The surface this binder covers, on a GFA family protein from an unclassified Novosphingobium, is a patch of strands bearing leucines and tyrosines, bordered by loops with a few charged side chains. The binder is a helical minibinder of 83 residues. Every structure and binding outcome here is computed, and none comes from a measurement.

Target sequence: MATARCSCGQLSLEVEGEPVLNALCHCSDCRRRTGSAFGWQAYFLEAQVSPPSGQSKARSVPVAEPQTRHFCTECGTTLWWTQGLGPGLIGVPGGAFEANALEEPNASYRDENRCSWLSIPGGWTVYP

Starting binder: QEEDEEDEEEEEAEFQFYFFFQILEKLKELKEKTGDDDDLQKAVRKIYNSITEVLDKNEKSSGFDSKPISKAKKKLHELMSRN

Folding the sequences together gives this model.
Amino acid sequence: MATARCSCGQLSLEVEGEPVLNALCHCSDCRRRTGSAFGWQAYFLEAQVSPPSGQSKARSVPVAEPQTRHFCTECGTTLWWTQGLGPGLIGVPGGAFEANALEEPNASYRDENRCSWLSIPGGWTVYP
Amino acid sequence: QEEDEEDEEEEEAEFQFYFFFQILEKLKELKEKTGDDDDLQKAVRKIYNSITEVLDKNEKSSGFDSKPISKAKKKLHELMSRN
Repeated sequence: MATARCSCGQLSLEVEGEPVLNALCHCSDCRRRTGSAFGWQAYFLEAQVSPPSGQSKARSVPVAEPQTRHFCTECGTTLWWTQGLGPGLIGVPGGAFEANALEEPNASYRDENRCSWLSIPGGWTVYP
Repeated sequence: QEEDEEDEEEEEAEFQFYFFFQILEKLKELKEKTGDDDDLQKAVRKIYNSITEVLDKNEKSSGFDSKPISKAKKKLHELMSRN
């Protein structure tokens, strides 16, 4: 069992077991929305996720299939998202967990967009 | 410039399908490993139906057999044919 928290700590989410997808994404949207070199995306089944604690708001984002992002009302951290293409799944940023609470990611997406100063570990599946 | 925008939209749609194809693939692996879990079976069915519905809708509305749609349908068929 692991807990994801927003920056200020008031919004939290508990998960059971391993994510069904644990990956980095280097697309422009992931870099811009996080302000980081990539987006670390962990997806869980709804059954793996407890009801959140704290106060959140939702915003629909216009991508190829609509994505709904849920964020902390106090600090603005996006703590989970859902999407029409993957019903029954919840996305959670891996960085919202304590260090090493999740297993290491095993895939890199949009890797041709990866910042040149980053290396990814061997053994990961690399998608361009 | 119009080509650049179409290429960007096509890449984004293909990227979304790759994510959800991989999730479906992982769920089927988990199902094979752990046996029948009601939550896993429901998730596999929901995601398969959602992907199929979007692919069918896009194929009909476009009027053309687009390369990304045909590729995605082929991969989906291969995935669902396995144990």

At the start, the binder's helix 1 lays F15, F19, F20 and I23 across a stretch of target that includes L21, Y43, L85, L89 and Y109. Helix 2 runs beside the target's G84 to P87 loop. All mutations are in the binder, and each design is built from, and compared with, the best design so far.

Q: What do L40V and V54R do to complex formation?

A: They are predicted to leave it about the same. On helix 2, R54 keeps valine's contact with target L85 and forms a salt bridge with E65, while V40 loses a marginal touch on target L45. Binder S50 also loses its hydrogen bond to the L85 backbone, so gains and losses may cancel.

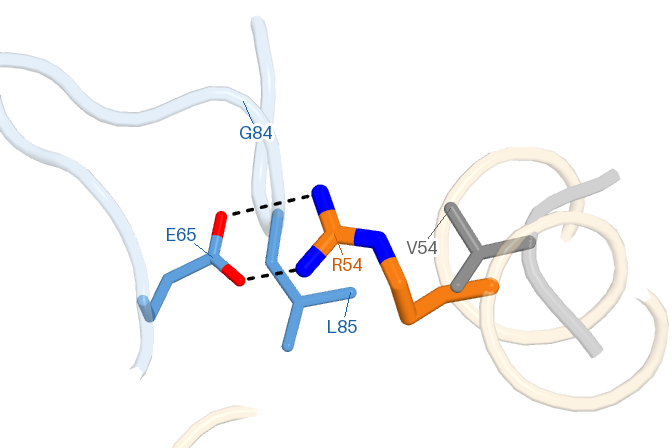
V54R beside target E65 and L85, with the old side chain gray, the new one orange and target residues blue. Here and below, any dashes link polar atoms that lie close in one sampled model; the text goes by what most predictions agree on, which may be fewer bonds.

Q: Do F19W, V54L and K71E reduce affinity?

A: No, predicted affinity stays about level. The larger W19 adds target Q41 and Y43 to its neighbours L21 and Y109, with no net benefit. L54 keeps valine's partners, and position 71, on helix 3, stays off the interface.

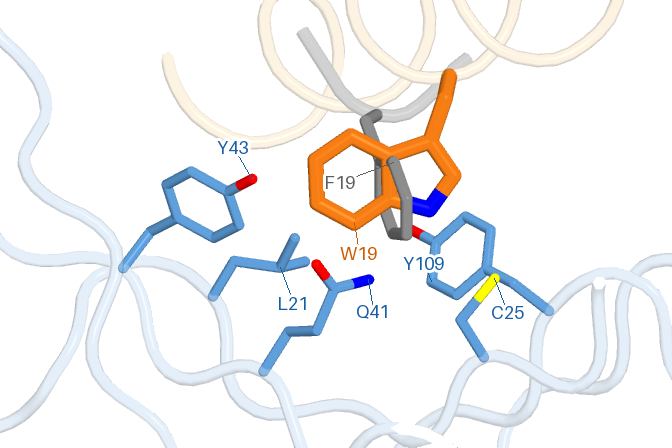
F19W among target L21, Q41, Y43 and Y109.

Q: Would F15V, F20L and Q22W make the binder better?

A: Probably not; it looks worse, and its position on the target is uncertain. Helix 1 gives up rings that lay against target Y109 and L85, plus the glutamine that hydrogen-bonded to Y127. Any of these could matter, and we keep the starting design.

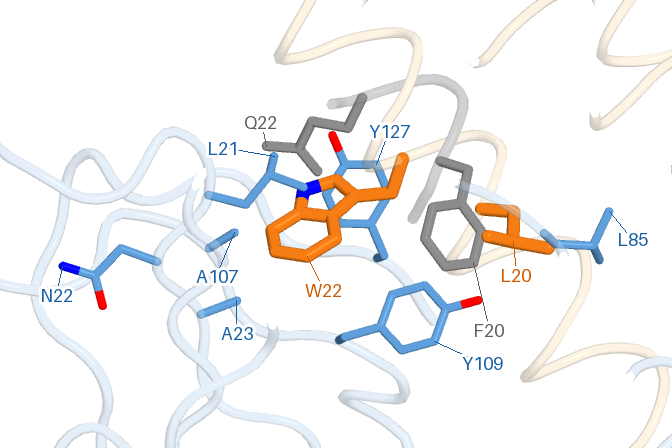
Q22W and F20L with target L21, L85, Y109 and Y127.

Q: How do F20L and S50K affect complex formation?

A: It is predicted to be strongly favoured, making this the best design so far. On helix 2, K50 trades serine's hydrogen bonds to the target backbone for a salt bridge with E65, while still lying against L85 and P87. L20 touches only target L85, where phenylalanine also met Q83, G86 and L89, and binder Q16 and F19 now reach L85 too. Charge pairing and a smaller side chain may seat this loop better, but neither mutation is tested alone.

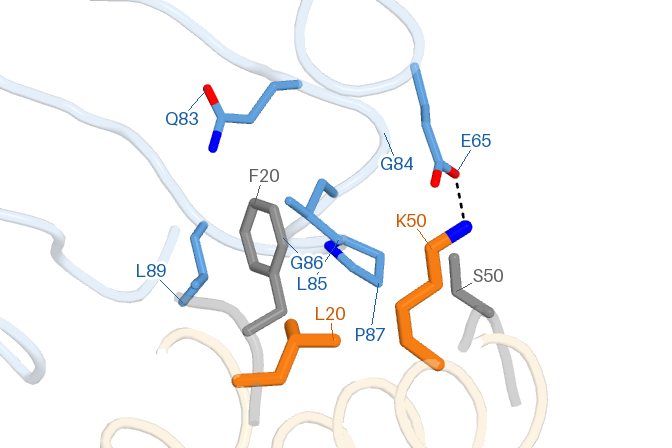
S50K and F20L around target E65, L85 and P87.

Q: Do F15H and L20S lower affinity?

A: Yes, predicted affinity falls sharply. H15 loses target Y109 and only grazes R110. S20 hydrogen-bonds to the target's L85 backbone but gives up leucine's nonpolar contact, plausibly a poor trade beside a greasy side chain.

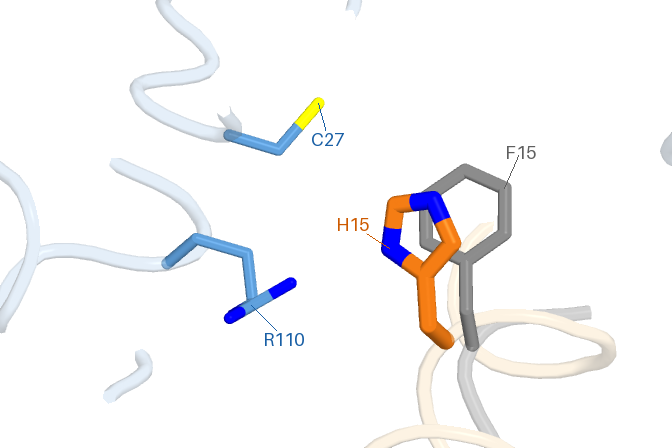
F15H near target C27 and R110, with the old binder laid onto the new pose.

Q: Would F19W and I47Q improve the binder?

A: Probably not; it looks far worse, with no reliable placement. F19 had touched target L21, Y43 and L85, and I47 had touched L89. Since W19 was tolerated earlier, suspicion falls on putting a polar amide beside that leucine.

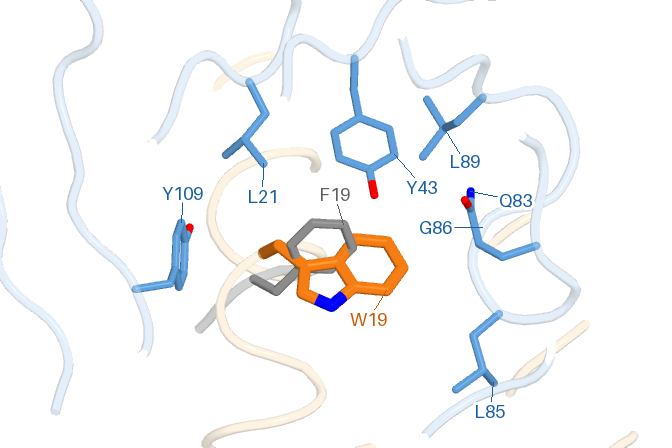
F19W with target L21, Y43, L85 and Y109.

Q: What happens to complex formation with E11K and F19M?

A: It is predicted to be strongly disfavoured. K11 turns a like-charge encounter with target E112 into a salt bridge, which ought to help. M19 keeps target L21 and Y43 but exchanges L85 for Y109. Losing the rigid ring may outweigh the new charge pair.

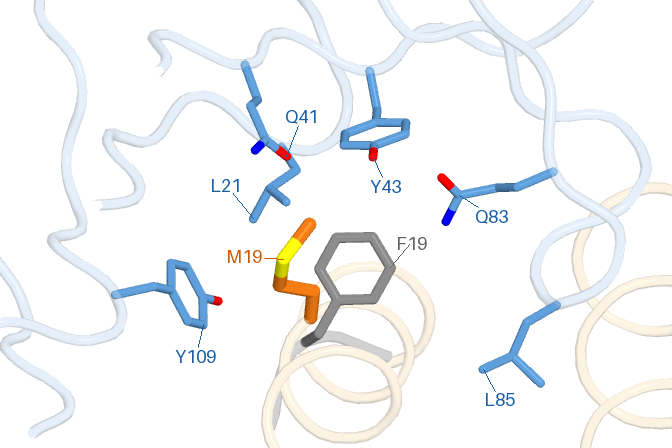
F19M among target L21, Y43, L85 and Y109.

Q: Do Q16M and Q22K weaken binding?

A: Yes, predicted binding is much weaker, and the model finds no convincing complex. Q16 had rested on target L85, while Q22 touched L21 and hydrogen-bonded to Y109. A charge may sit badly beside L21, though M16 could also be responsible.

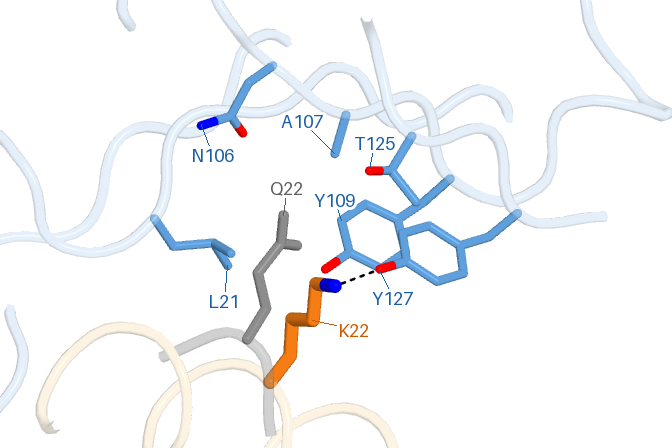
Q22K near target L21, Y109 and Y127.

Q: Would Y18R, K28G and I47Q make a better binder?

A: Probably not; it looks far worse and cannot be placed reliably. The side chains that met target Y127 and L89, Y18 and I47, both become more polar. K28 had no lasting contact, but glycine there may loosen helix 1.

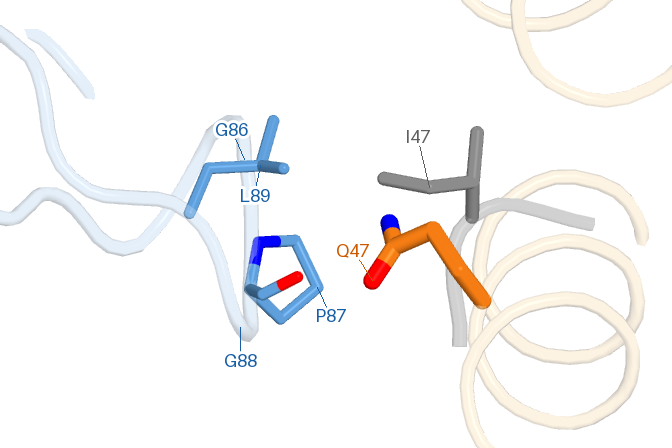
I47Q by target P87 and L89, with the variant laid onto the earlier design's pose.

Q: What do E12W and D39I mean for complex formation?

A: It is predicted to be essentially unaffected. W12 gives up a salt bridge with target R110 and finds no new partner, while I39 touches target A47 as aspartate did. That salt bridge seems dispensable here.

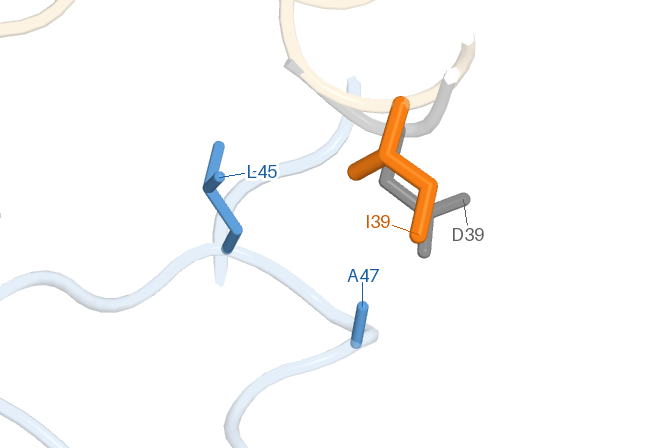
D39I beside target L45 and A47.

Q: Do I23N and K46L reduce affinity?

A: Yes, predicted affinity drops steeply, leaving no trustworthy arrangement to inspect. I23 had sat against target L21 and L89, and K46 against P87. Asparagine is the likelier culprit, since leucine side chains offer its amide no hydrogen bonds.

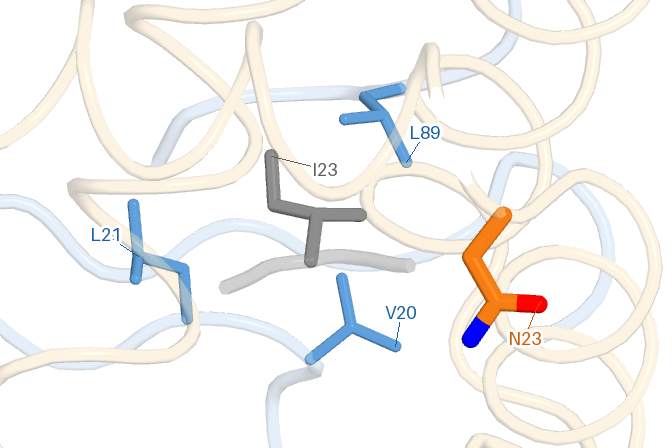
I23N by target V20, L21 and L89, with the variant laid onto the earlier design's pose.

Q: Would F19W, L30M and G35P make the binder better?

A: Probably, yes, and this becomes the best design so far. W19 keeps target L21, Y43 and L85 and extends to G86 and Y109. M30 settles against target E18 and V20, where leucine only brushed V20, and P35 sits in a loop without lasting target contact. Binder K50 swaps its E65 salt bridge for a hydrogen bond to the target's G84 backbone. Fuller packing may explain the gain, but W19 cannot take sole credit.

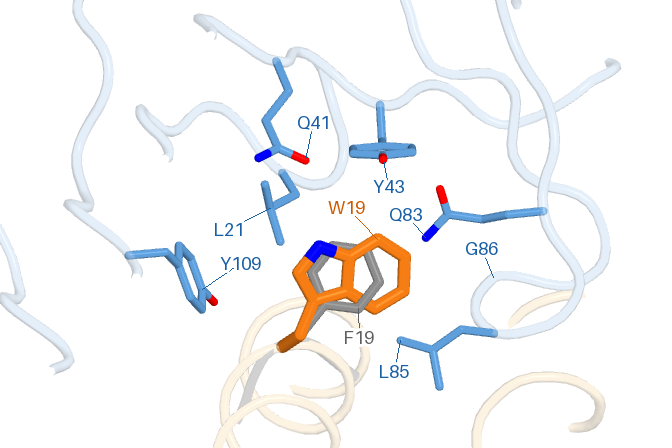
F19W against target L21, Y43, L85, G86 and Y109.

Q: How does complex formation respond to K26N and I47Q?

A: It is predicted to be strongly disfavoured. N26 loses lysine's salt bridge with target E18. Both new amides hydrogen-bond to the target backbone, N26 at V20 and Q47 at P87, but Q47 lies against L45 and L89, where shedding water may cost more than the bond repays.

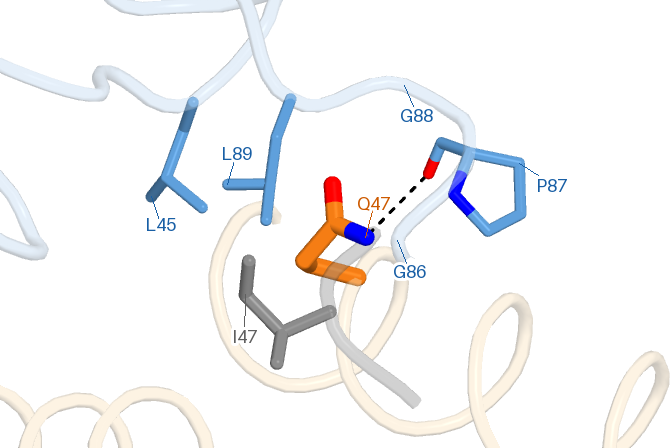
I47Q among target L45, P87 and L89, with the old binder laid onto the new pose.

Q: Do Y18L, Q22H and S81A lower affinity?

A: Yes, they are predicted to lower it. L18 still touches target Y127, H22 keeps the hydrogen bond to Y109 and adds L21 and Y127, and position 81 stays off the interface. These local contacts do not explain the decline, though binder K26 does lose its salt bridge with target E18.

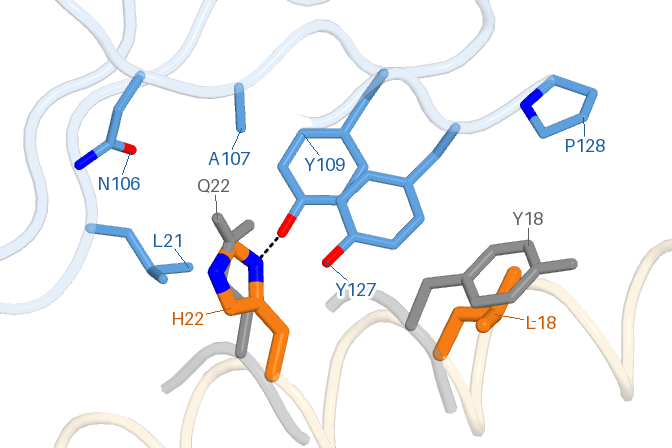
Q22H and Y18L near target L21, Y109 and Y127.

Q: Would F15H, I23V and K46L improve the binder?

A: Probably not; it looks unchanged, so we do not carry them forward. H15 loses target Y109 but hydrogen-bonds to R110, V23 keeps L21 and L89 and adds V20, and L46 still meets P87. Tolerance of L46 here suggests that polarity at 23 was the earlier trouble.

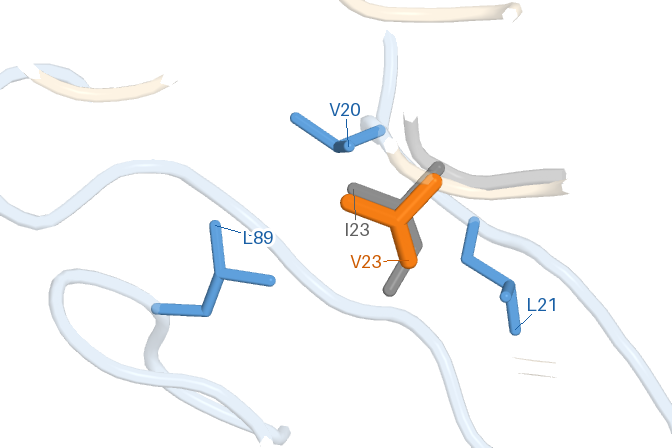
I23V against target V20, L21 and L89.

Q: What do F15H, Y18E and I47Q do to complex formation?

A: They are predicted to disfavour it strongly. H15 leaves target Y109 and R110 and merely skims P128, E18 on the binder stays by target Y127, and Q47 again lodges against L45 and L89. Binder W19 also loses target Y43. Added polarity along a largely nonpolar face is a plausible cause.

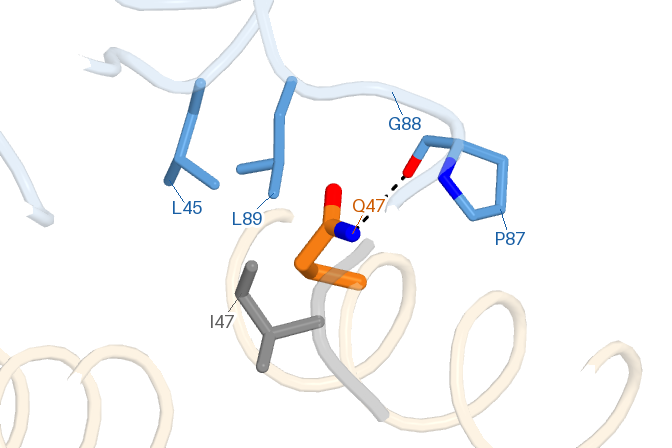
I47Q near target L45, P87 and L89, with the old binder laid onto the new pose.

Q: Do F15L, Y18F and K26R weaken binding?

A: Yes, predicted binding is far weaker. L15 loses target Y109, F18 retains Y127, and R26 keeps V20 but loses the E18 salt bridge despite its positive charge. Shape and reach seem to matter even in conservative mutations.

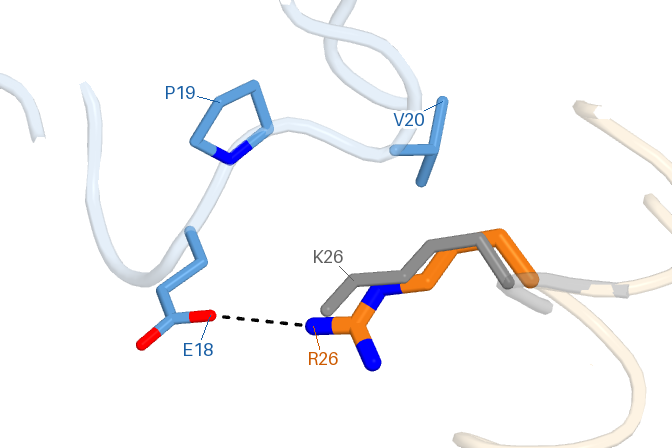
K26R beside target E18, P19 and V20.

Q: Would L27M, D39E and I47P make the binder better?

A: Probably not; it looks far worse. M27 loses target V20 and only grazes L45 and L89, and E39 leaves A47. P47 touches target L45 and G88, but proline lacks a backbone amide hydrogen and may distort helix 2.

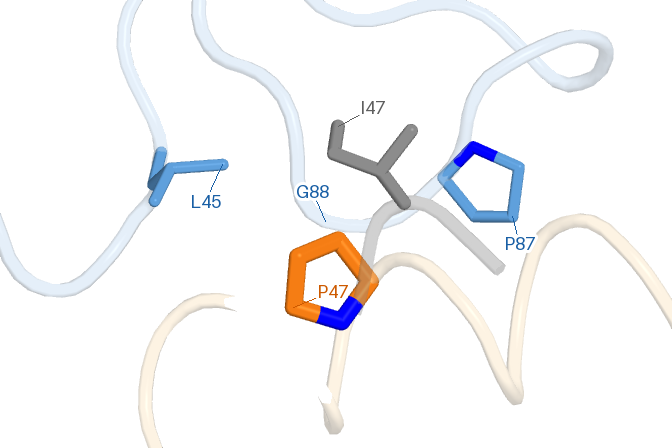
I47P by target L45, P87 and G88, with the old binder laid onto the new pose.

The best design overall carries F19W, L30M and G35P on top of F20L and S50K. It is predicted to bind far better than the start, with a confidently modelled interface.

Final binder: QEEDEEDEEEEEAEFQFYWLFQILEKLKEMKEKTPDDDDLQKAVRKIYNKITEVLDKNEKSSGFDSKPISKAKKKLHELMSRN

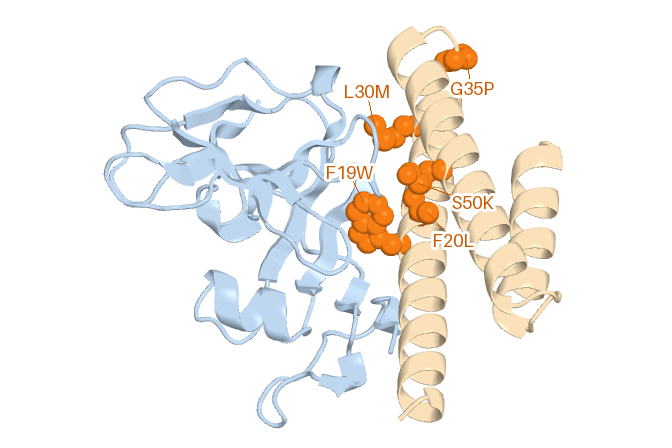
The final complex, with the target pale blue, the binder pale orange and side chains that differ from the start as orange spheres.

So what does this target want? The predictions favour a nonpolar face on helix 1: a large aromatic at 19 for target L21, Y43, L85 and Y109, leucine at 20 for L85, isoleucine or valine at 23 for L21 and L89, and leucine at 27 and methionine at 30 by V20. Around that face, they favour keeping binder F15 and Q22 at target Y109, Y18 at Y127, and K26 paired with E18, although histidine at 15 can be tolerated. On helix 2, they favour lysine at 50 along the target's L85 loop and isoleucine at 47, however light its final contact.

The predictions argue against small polar residues at 20 or 23, losing the ring at 19, and glutamine or proline at 47. Because the mutations come in groups, each preference is an inference, but new hydrogen bonds and salt bridges repeatedly fail to rescue designs that disturb the nonpolar centre.